User: An arginine sits in a loop of my target, between strand residues on one side of the site and a partly hydrophobic helix on the other. The target is a DUF4505 domain-containing protein from Leptospira, and I have a helical minibinder of 92 residues for it.

Target sequence: MRQRRTYFYQLDGRGRLYHDFSELKDPEFLDFFIARIRKNDTGEHSEFPYLSVCNGEWNFILPATTIFIFRKLENEKLFYSPGLAVPFQPENLITFRESLAHPAPLGEYGCISIDLVLELSKQILQKNEGLFFLHNGLEFPILKNDMSIPDLI

Starting binder: SPGRWKIRAKDYIEFQELLIDDFQELIGKTKANPNADPKDLAALQDILKEAQELLAKMQAVKTEADFDALDRPVRKLMWKFVRGAVQFRRKQ

Folding the sequences together gives this model.
Amino acid sequence: MRQRRTYFYQLDGRGRLYHDFSELKDPEFLDFFIARIRKNDTGEHSEFPYLSVCNGEWNFILPATTIFIFRKLENEKLFYSPGLAVPFQPENLITFRESLAHPAPLGEYGCISIDLVLELSKQILQKNEGLFFLHNGLEFPILKNDMSIPDLI
Amino acid sequence: SPGRWKIRAKDYIEFQELLIDDFQELIGKTKANPNADPKDLAALQDILKEAQELLAKMQAVKTEADFDALDRPVRKLMWKFVRGAVQFRRKQ
Repeated sequence: MRQRRTYFYQLDGRGRLYHDFSELKDPEFLDFFIARIRKNDTGEHSEFPYLSVCNGEWNFILPATTIFIFRKLENEKLFYSPGLAVPFQPENLITFRESLAHPAPLGEYGCISIDLVLELSKQILQKNEGLFFLHNGLEFPILKNDMSIPDLI
Repeated sequence: SPGRWKIRAKDYIEFQELLIDDFQELIGKTKANPNADPKDLAALQDILKEAQELLAKMQAVKTEADFDALDRPVRKLMWKFVRGAVQFRRKQ
């Protein structure tokens, strides 16, 4: 008898991945798991908007904010997992859900974690037109996103 | 999920603790600056007080409803800090 193994995960606003109440911290596992995240189009467990399919196991994921969370900016790359990153695009920074957000995989936006926002705030300028991000001597407007995403409850 | 708000509350407590530490540092720098506007210092102190009060409330949360009431006020603290810090740096 074939039996599909199904697990349920939660992702906090800092990008920490939990199974039950235990945080998974292994960087190689996180990269493997996060690289396999896709939208939940299975028709099952609709309260979990995403899943990661790992070796035939279906791992449903409920994020607190966005499914991809950026925790580090290094060498012009934003990291959403210990070893996974996208190019940093300061022209595409937006405000989103009382945080900063940036383009992420799957054609989505990812929130920037609070500790990274605090670090990036050293490069934020206030002008009459709004907030700007200073990067490599250039000023990029931080665009306002009025689209609300319901809190996950 | 009965456990979800607990994970979020733990994250928010850690966020608030980091933010309070940063506010206290910024206030210290502002007090040490003879050119600082007293209104800016008072505004930072008010935001710090709000942050400390919200932390105490989040630490006392026992139900999902208690957490839900604090969710948005806690998330807004980041932008209050960012704007205060930007204003301090603008005045050097």

How should I compare its mutants?

Reply: Compare each with the working design, the best so far, on which it is built. Every structure here is computed rather than measured, as is every verdict that binding rises, falls or holds.

User: What does Arg4Phe/Phe15Thr do in the binder's first helix?

Reply: This mutant is predicted to bind far better and becomes the working design. Arg4 lies against the target's Gln10 and Leu62 and hydrogen bonds to the backbone of Leu62 and Pro63. Phe4 gives up those bonds but extends the packing to Pro63 and Ala64, a nonpolar patch that plausibly suits a ring. Thr15 keeps the contact with target Ile114 and adds a hydrogen bond to the loop arginine, Arg14. Either swap could drive the gain.

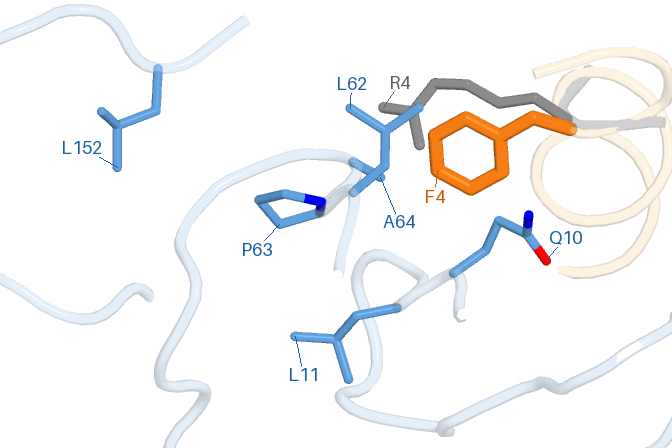
Arg4Phe, with the old side chain gray, the new one orange, and target residues including Gln10, Leu62, Pro63 and Ala64 blue. Dashes in these pictures mark polar contacts in a single prediction; the text goes by what most predictions agree on, which may be fewer bonds.

User: And Leu18Asp/Arg72Lys, in the first and third helices?

Reply: Predicted binding is essentially unchanged, so the working design stays. Leu18 only grazes the target's Arg14 and Asp115, whereas Asp18 forms a salt bridge with Arg14. Lys72, however, drops the bridge Arg72 makes to target Glu98. The gain and loss may cancel.

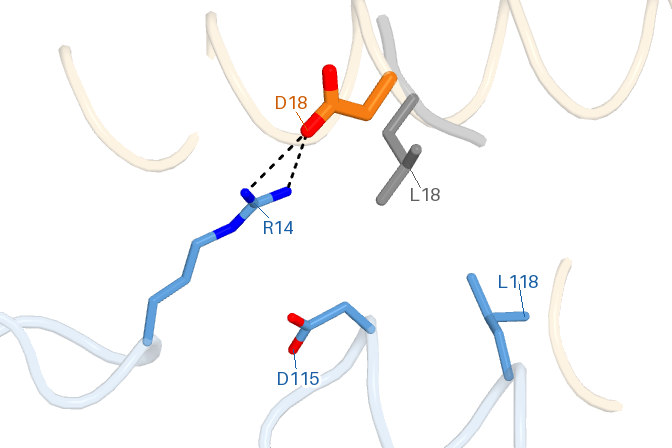
Leu18Asp beside target Arg14, Asp115 and Leu118.

User: What about Gln24Lys/Arg83Ile?

Reply: The pair is computed to be about neutral and is not kept. Neither side chain at position 24, in the first helix, steadily reaches the target. In the third helix, Ile83 loses the arginine's hydrogen bond to target Gln126 but still rests on Leu131, which suggests that bond is dispensable.

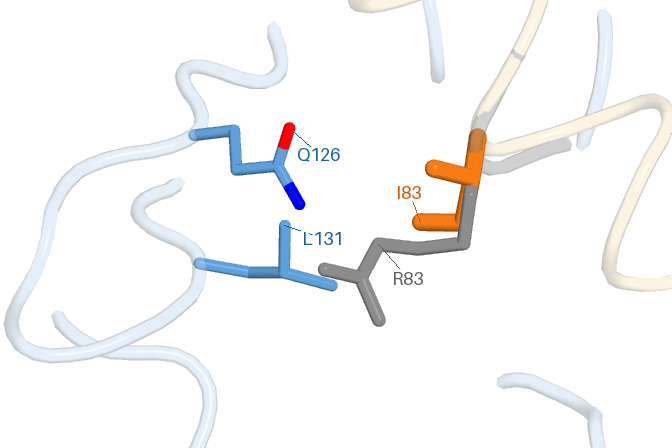
Arg83Ile with target Gln126 and Leu131.

User: How does Phe4Leu/Asp11Thr fare?

Reply: The modelled interface deteriorates, and both swaps are dropped. Leu4 retains most of the ring's partners but misses target Pro63. Asp11, also in the first helix, has a salt bridge to target Arg14 and a hydrogen bond to the Gly13 backbone; Thr11 instead bonds to Asp12 and Arg16. Thinner packing, the altered hold on the loop, or both could be responsible.

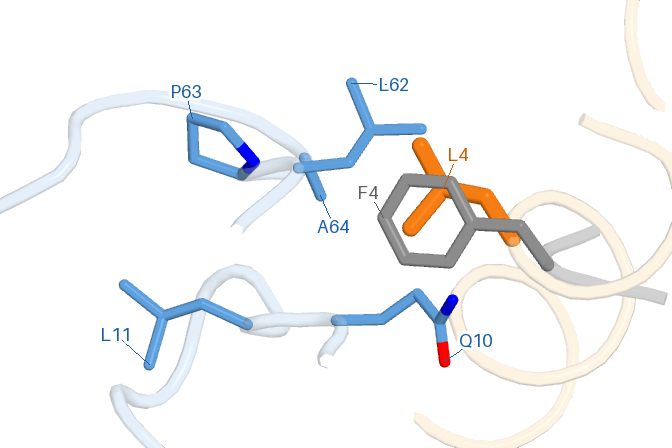
Phe4Leu among target Gln10, Leu62, Pro63 and Ala64.

User: And Phe4Val/Arg83Thr?

Reply: It is predicted to bind worse, so Phe4 and Arg83 remain. The short Val4 reaches only Gln10 on the target, abandoning Leu62, Pro63 and Ala64. Thr83 loses both target Gln126 and the Leu131 contact that isoleucine preserves. Both side chains seem too small to span their gaps.

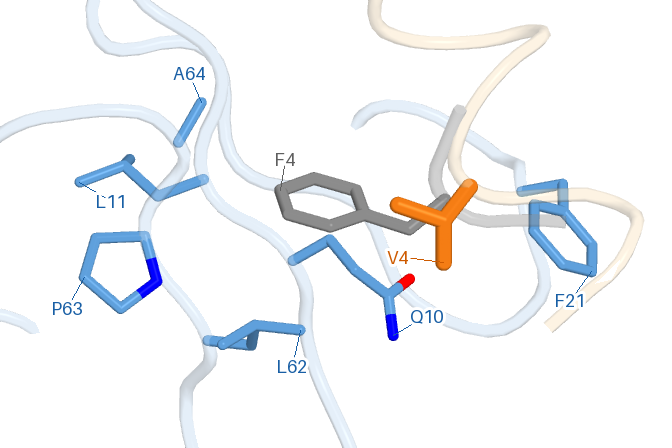
Phe4Val with target Gln10, Phe21, Leu62, Pro63 and Ala64.

User: What happens with Asp22Leu/Arg89Tyr?

Reply: Predicted binding is improved, and this becomes the working design. In the first helix, Asp22 hardly meets target Leu118, while Leu22 settles against it, putting a nonpolar group beside a nonpolar partner. Late in the third helix, Tyr89 gives up the arginine's hydrogen bond to target Ser121 but stays against Lys122. The leucine pairing is an appealing explanation, though the two swaps are not separated.

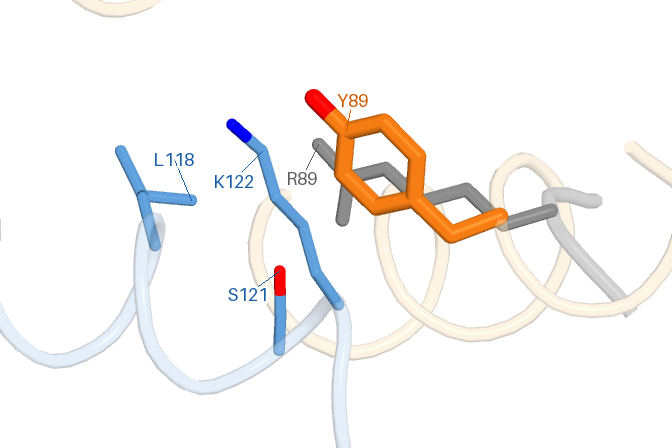
Arg89Tyr near target Leu118, Ser121 and Lys122.

User: What about Val82Phe/Arg90Gln, both in the third helix?

Reply: The modelled interface is about as good as before, so neither is adopted. Val82 contacts target Val117, and Phe82 adds Leu100, Ser121, Ile124 and Leu131. Arg90 merely brushes target Gln126, whereas Gln90 bonds to its backbone and leans on Leu125. The contacts do not explain why so much added surface brings no gain.

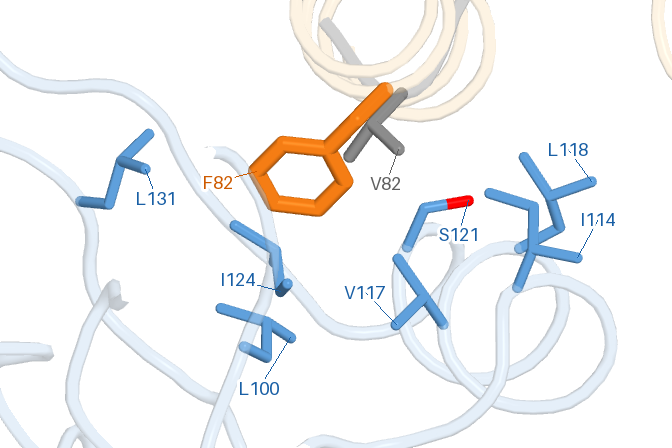
Val82Phe amid target Leu100, Val117, Ser121, Ile124 and Leu131.

User: And Asp11Gln/Arg75Thr?

Reply: Predicted binding is sharply reduced, and the working design stands. Gln11 keeps the hydrogen bond to the target's Gly13 backbone but has no charge to pair with Arg14. In the third helix, Thr75 touches target Glu98 and Pro150 without replacing the salt bridge from Arg75 to Glu98. Losing a charge pair on each helix at once may account for the large drop.

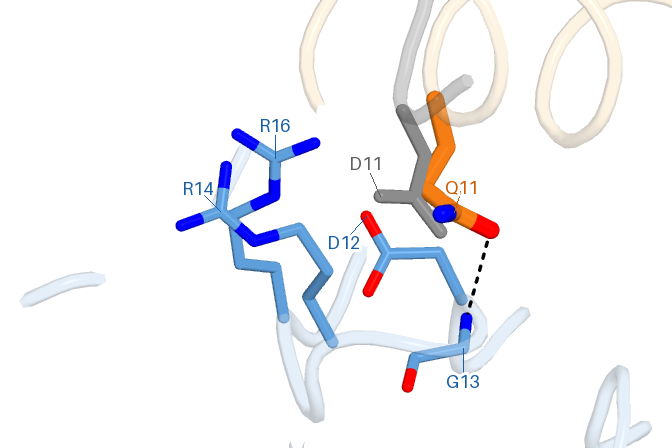
Asp11Gln beside target Asp12, Gly13, Arg14 and Arg16.

User: How about Arg75Gln/Val86Glu?

Reply: This pair is computed to be unfavorable and is set aside. Gln75 touches target Glu98 without a salt bridge, although the binder's Arg72 picks one up. Further along the third helix, Val86 fits against target Ser121 and Ile124, while Glu86 keeps only Ile124. A carboxylate beside that hydrophobic residue is probably costly, and Arg72 may be a poor substitute for Arg75.

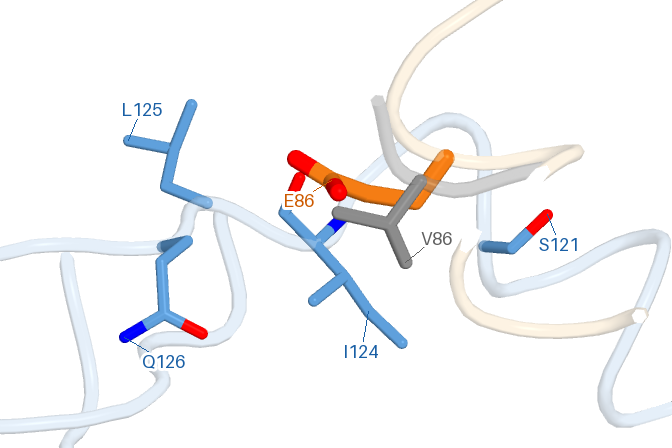
Val86Glu with target Ser121, Ile124, Leu125 and Gln126.

User: What does Arg75Glu/Tyr89Arg do?

Reply: It is predicted to bind worse and is not carried forward. Glu75 forms a salt bridge with target Arg97 but lies against the like-charged Glu98, which again pairs with the binder's Arg72. Arg89 recovers its hydrogen bond to target Ser121 and still meets Lys122. These polar contacts apparently fail to make up for losing Arg75, Tyr89 or both.

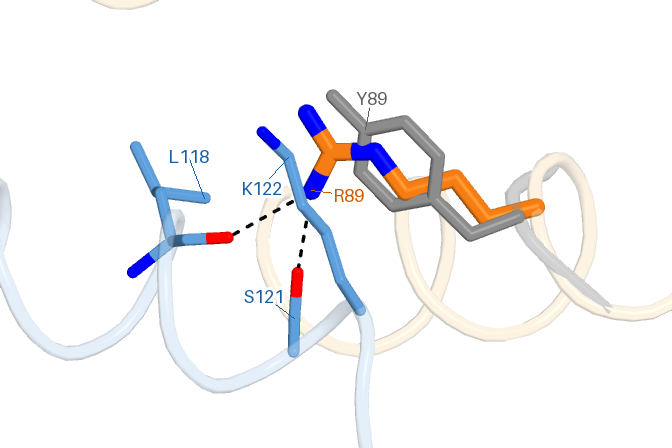
Tyr89Arg near target Leu118, Ser121 and Lys122.

User: And Thr15Ala/Val82Phe?

Reply: Predicted binding holds roughly level, leaving the working design as it is. Ala15 scarcely reaches target Ile114, which Thr15 rests against, and Phe82 again spreads from target Val117 onto its neighbors. With two different partner swaps, the larger ring shows no net benefit.

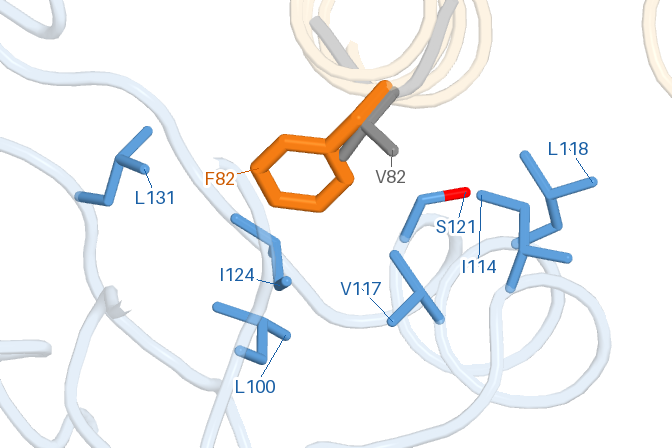
Val82Phe surrounded by target Leu100, Val117, Ser121, Ile124 and Leu131.

User: What about the adjacent swaps Leu18Met/Leu19Val?

Reply: They are computed to make little difference, and both leucines stay. Met18 makes firmer contact with target Asp115 than Leu18 does, while the shorter Val19 mostly withdraws from target Leu118. This stretch of the first helix seems to tolerate modest changes in nonpolar shape.

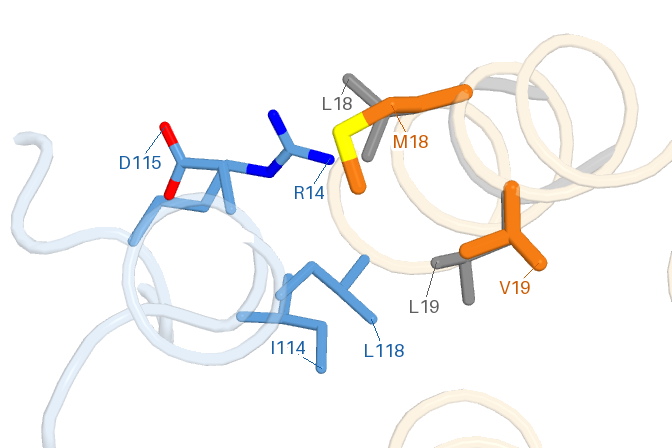
Leu18Met and Leu19Val with target Arg14, Ile114, Asp115 and Leu118.

User: How does Asp11Asn/Thr15Ile fare?

Reply: The modelled interface deteriorates, so the mutant is dropped. Asn11 is close to aspartate in shape but neutral, and it exchanges the target's Arg14 salt bridge and Gly13 backbone bond for a hydrogen bond to Arg16. Ile15 keeps the contact with target Ile114 and adds Arg14. The lost contacts point to position 11, without proving it responsible.

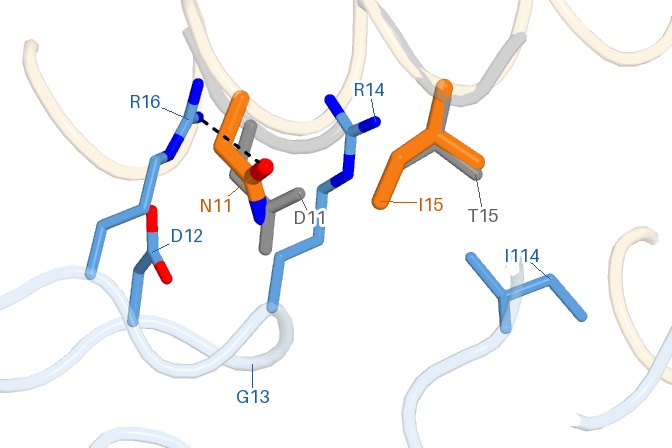
Asp11Asn and Thr15Ile beside target Asp12, Gly13, Arg14, Arg16 and Ile114.

User: And Phe81Ala/Arg90Gln, in the third helix?

Reply: This mutant is predicted to bind better and takes over as the working design. Position 81 only skims target Leu118 with either side chain. Gln90 again turns a marginal contact into packing with target Leu125 and a bond to the Gln126 backbone. Meanwhile the binder's Leu18 settles onto target Asp115 and Leu118 as its Leu19 lets go. Since Gln90 brings no net gain alongside Phe82, the result may depend on how much bulk lies nearby.

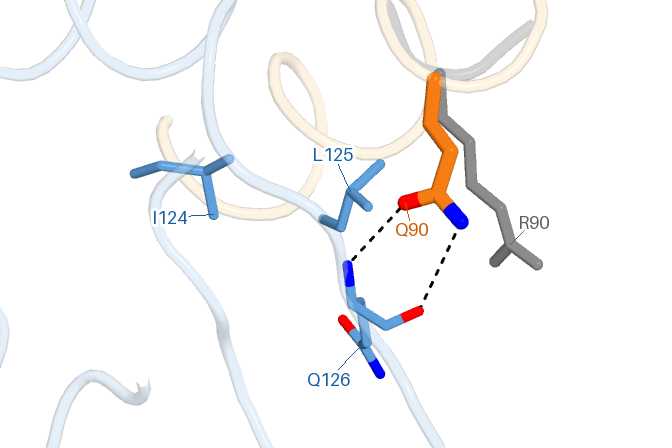
Arg90Gln with target Ile124, Leu125 and Gln126.

User: What happens with Thr15Ile/Arg83Ile?

Reply: Predicted binding is about the same, and neither swap is kept. The hydrogen bonds from Thr15 to target Arg14 and from Arg83 to target Gln126 disappear, but Ile15 lies against Arg14 and Ile114, and Ile83 against Leu131. Packing appears sufficient at both positions, which adds to the suspicion on Asn11 in the earlier Ile15 mutant.

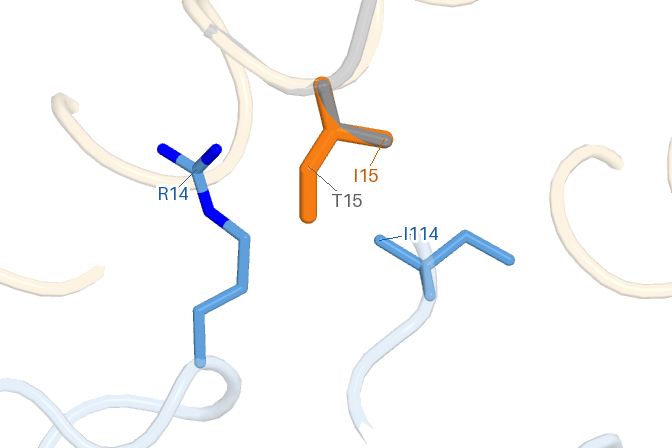
Thr15Ile next to target Arg14 and Ile114.

User: How about Arg8Phe/Ala81Leu?

Reply: It is computed to be unfavorable, so the working design stays. In the first helix, Arg8 rests on target Ala64, and Phe8 also reaches Gln10 and Asp12. However, the binder's Phe4 leaves target Leu62 and Pro63 for Phe48, and its Ser1 loses a hydrogen bond to Gln10. Leu81 finds no lasting partner. The new ring may be displacing its well-seated neighbor.

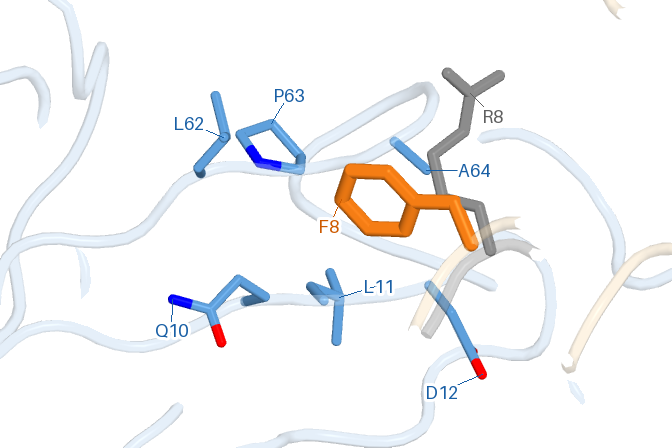
Arg8Phe among target Gln10, Asp12, Leu62, Pro63 and Ala64.

User: And Arg8Gln/Val86Pro?

Reply: The modelled interface deteriorates badly, and the pair is discarded. Gln8 still touches target Ala64, while Pro86 keeps target Ile124 but loses Ser121, and the binder's Arg83 comes off target Leu131. Proline lacks the backbone hydrogen that a helix needs, so distortion of the third helix is a likely cause, though the lost charge at position 8 may contribute.

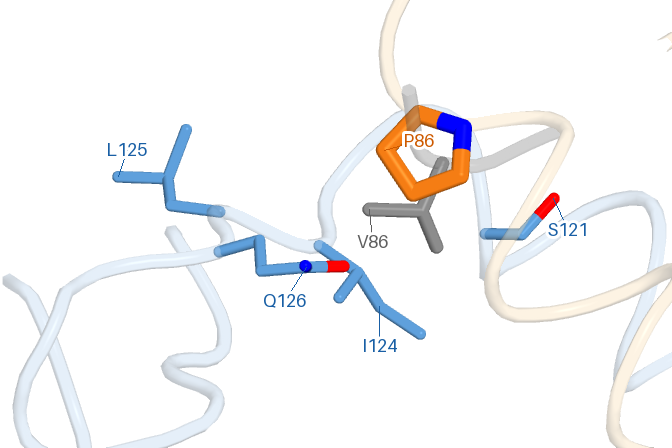
Val86Pro with target Ser121, Ile124, Leu125 and Gln126.

User: What does Arg8Lys/Asp11Phe do?

Reply: Predicted binding is practically unchanged, and the swaps are not adopted. Lys8 preserves both the positive charge and the contact with target Ala64. Phe11 loses the aspartate's polar bonds but lies across the target's Gly13, Arg14 and Ile114, and it removes a negative charge from beside Asp12. Broad packing and less repulsion can apparently stand in for the salt bridge.

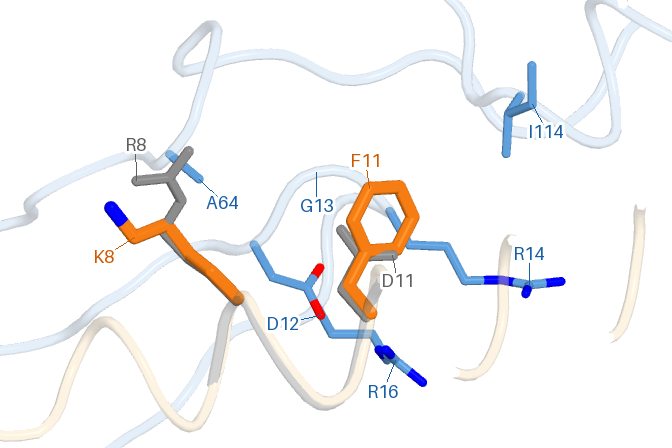
Asp11Phe and Arg8Lys with target Asp12, Gly13, Arg14, Ala64 and Ile114.

User: Which design comes out best overall?

Reply: The one carrying Arg4Phe/Phe15Thr/Asp22Leu/Phe81Ala/Arg89Tyr/Arg90Gln. It is predicted to bind far better than the start, and its interface is modelled with confidence.

Final binder: SPGFWKIRAKDYIETQELLIDLFQELIGKTKANPNADPKDLAALQDILKEAQELLAKMQAVKTEADFDALDRPVRKLMWKAVRGAVQFYQKQ

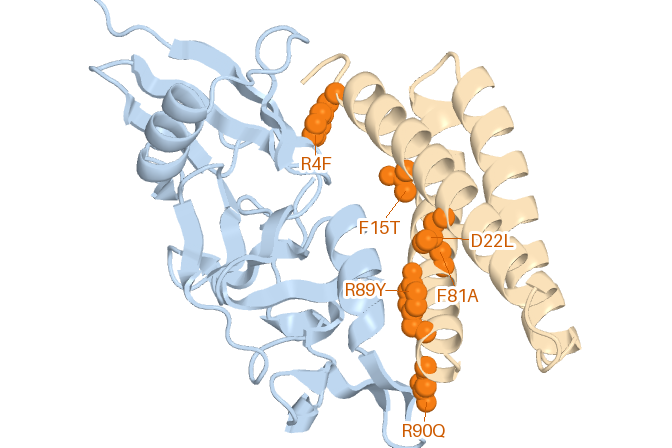
The final complex, with the target pale blue, the binder pale orange and side chains that differ from the start as orange spheres.

User: So what does this target want from a binder?

Reply: The predictions favor two helices that cover its nonpolar patches and pair with its charges, although paired swaps leave each position's share an inference. On the first helix, they favor an aromatic ring at position 4 against the target's Leu62, Pro63 and Ala64, and leucine at 22 against its Leu118. Position 11 does best with aspartate bridging target Arg14 or phenylalanine covering that loop. Arginine or lysine suits position 8, and position 15 accepts threonine, alanine or isoleucine.

On the third helix, they favor Arg75 opposite target Glu98, a compact nonpolar Val86 against Ile124, and enough length at 83 to reach Leu131. Ala81, Tyr89 and Gln90 each belong to a pair that improves predicted binding. The binder's Trp79 lies across target Thr95, Glu98, Ser99 and Leu131, but no mutant tests it.

The predictions argue against shrinking position 4, crowding it with a ring at 8, putting a neutral polar residue at 11, removing the positive charge at 75, or placing glutamate or proline at 86. Extra contact alone, as with phenylalanine at 82, earns no predicted gain.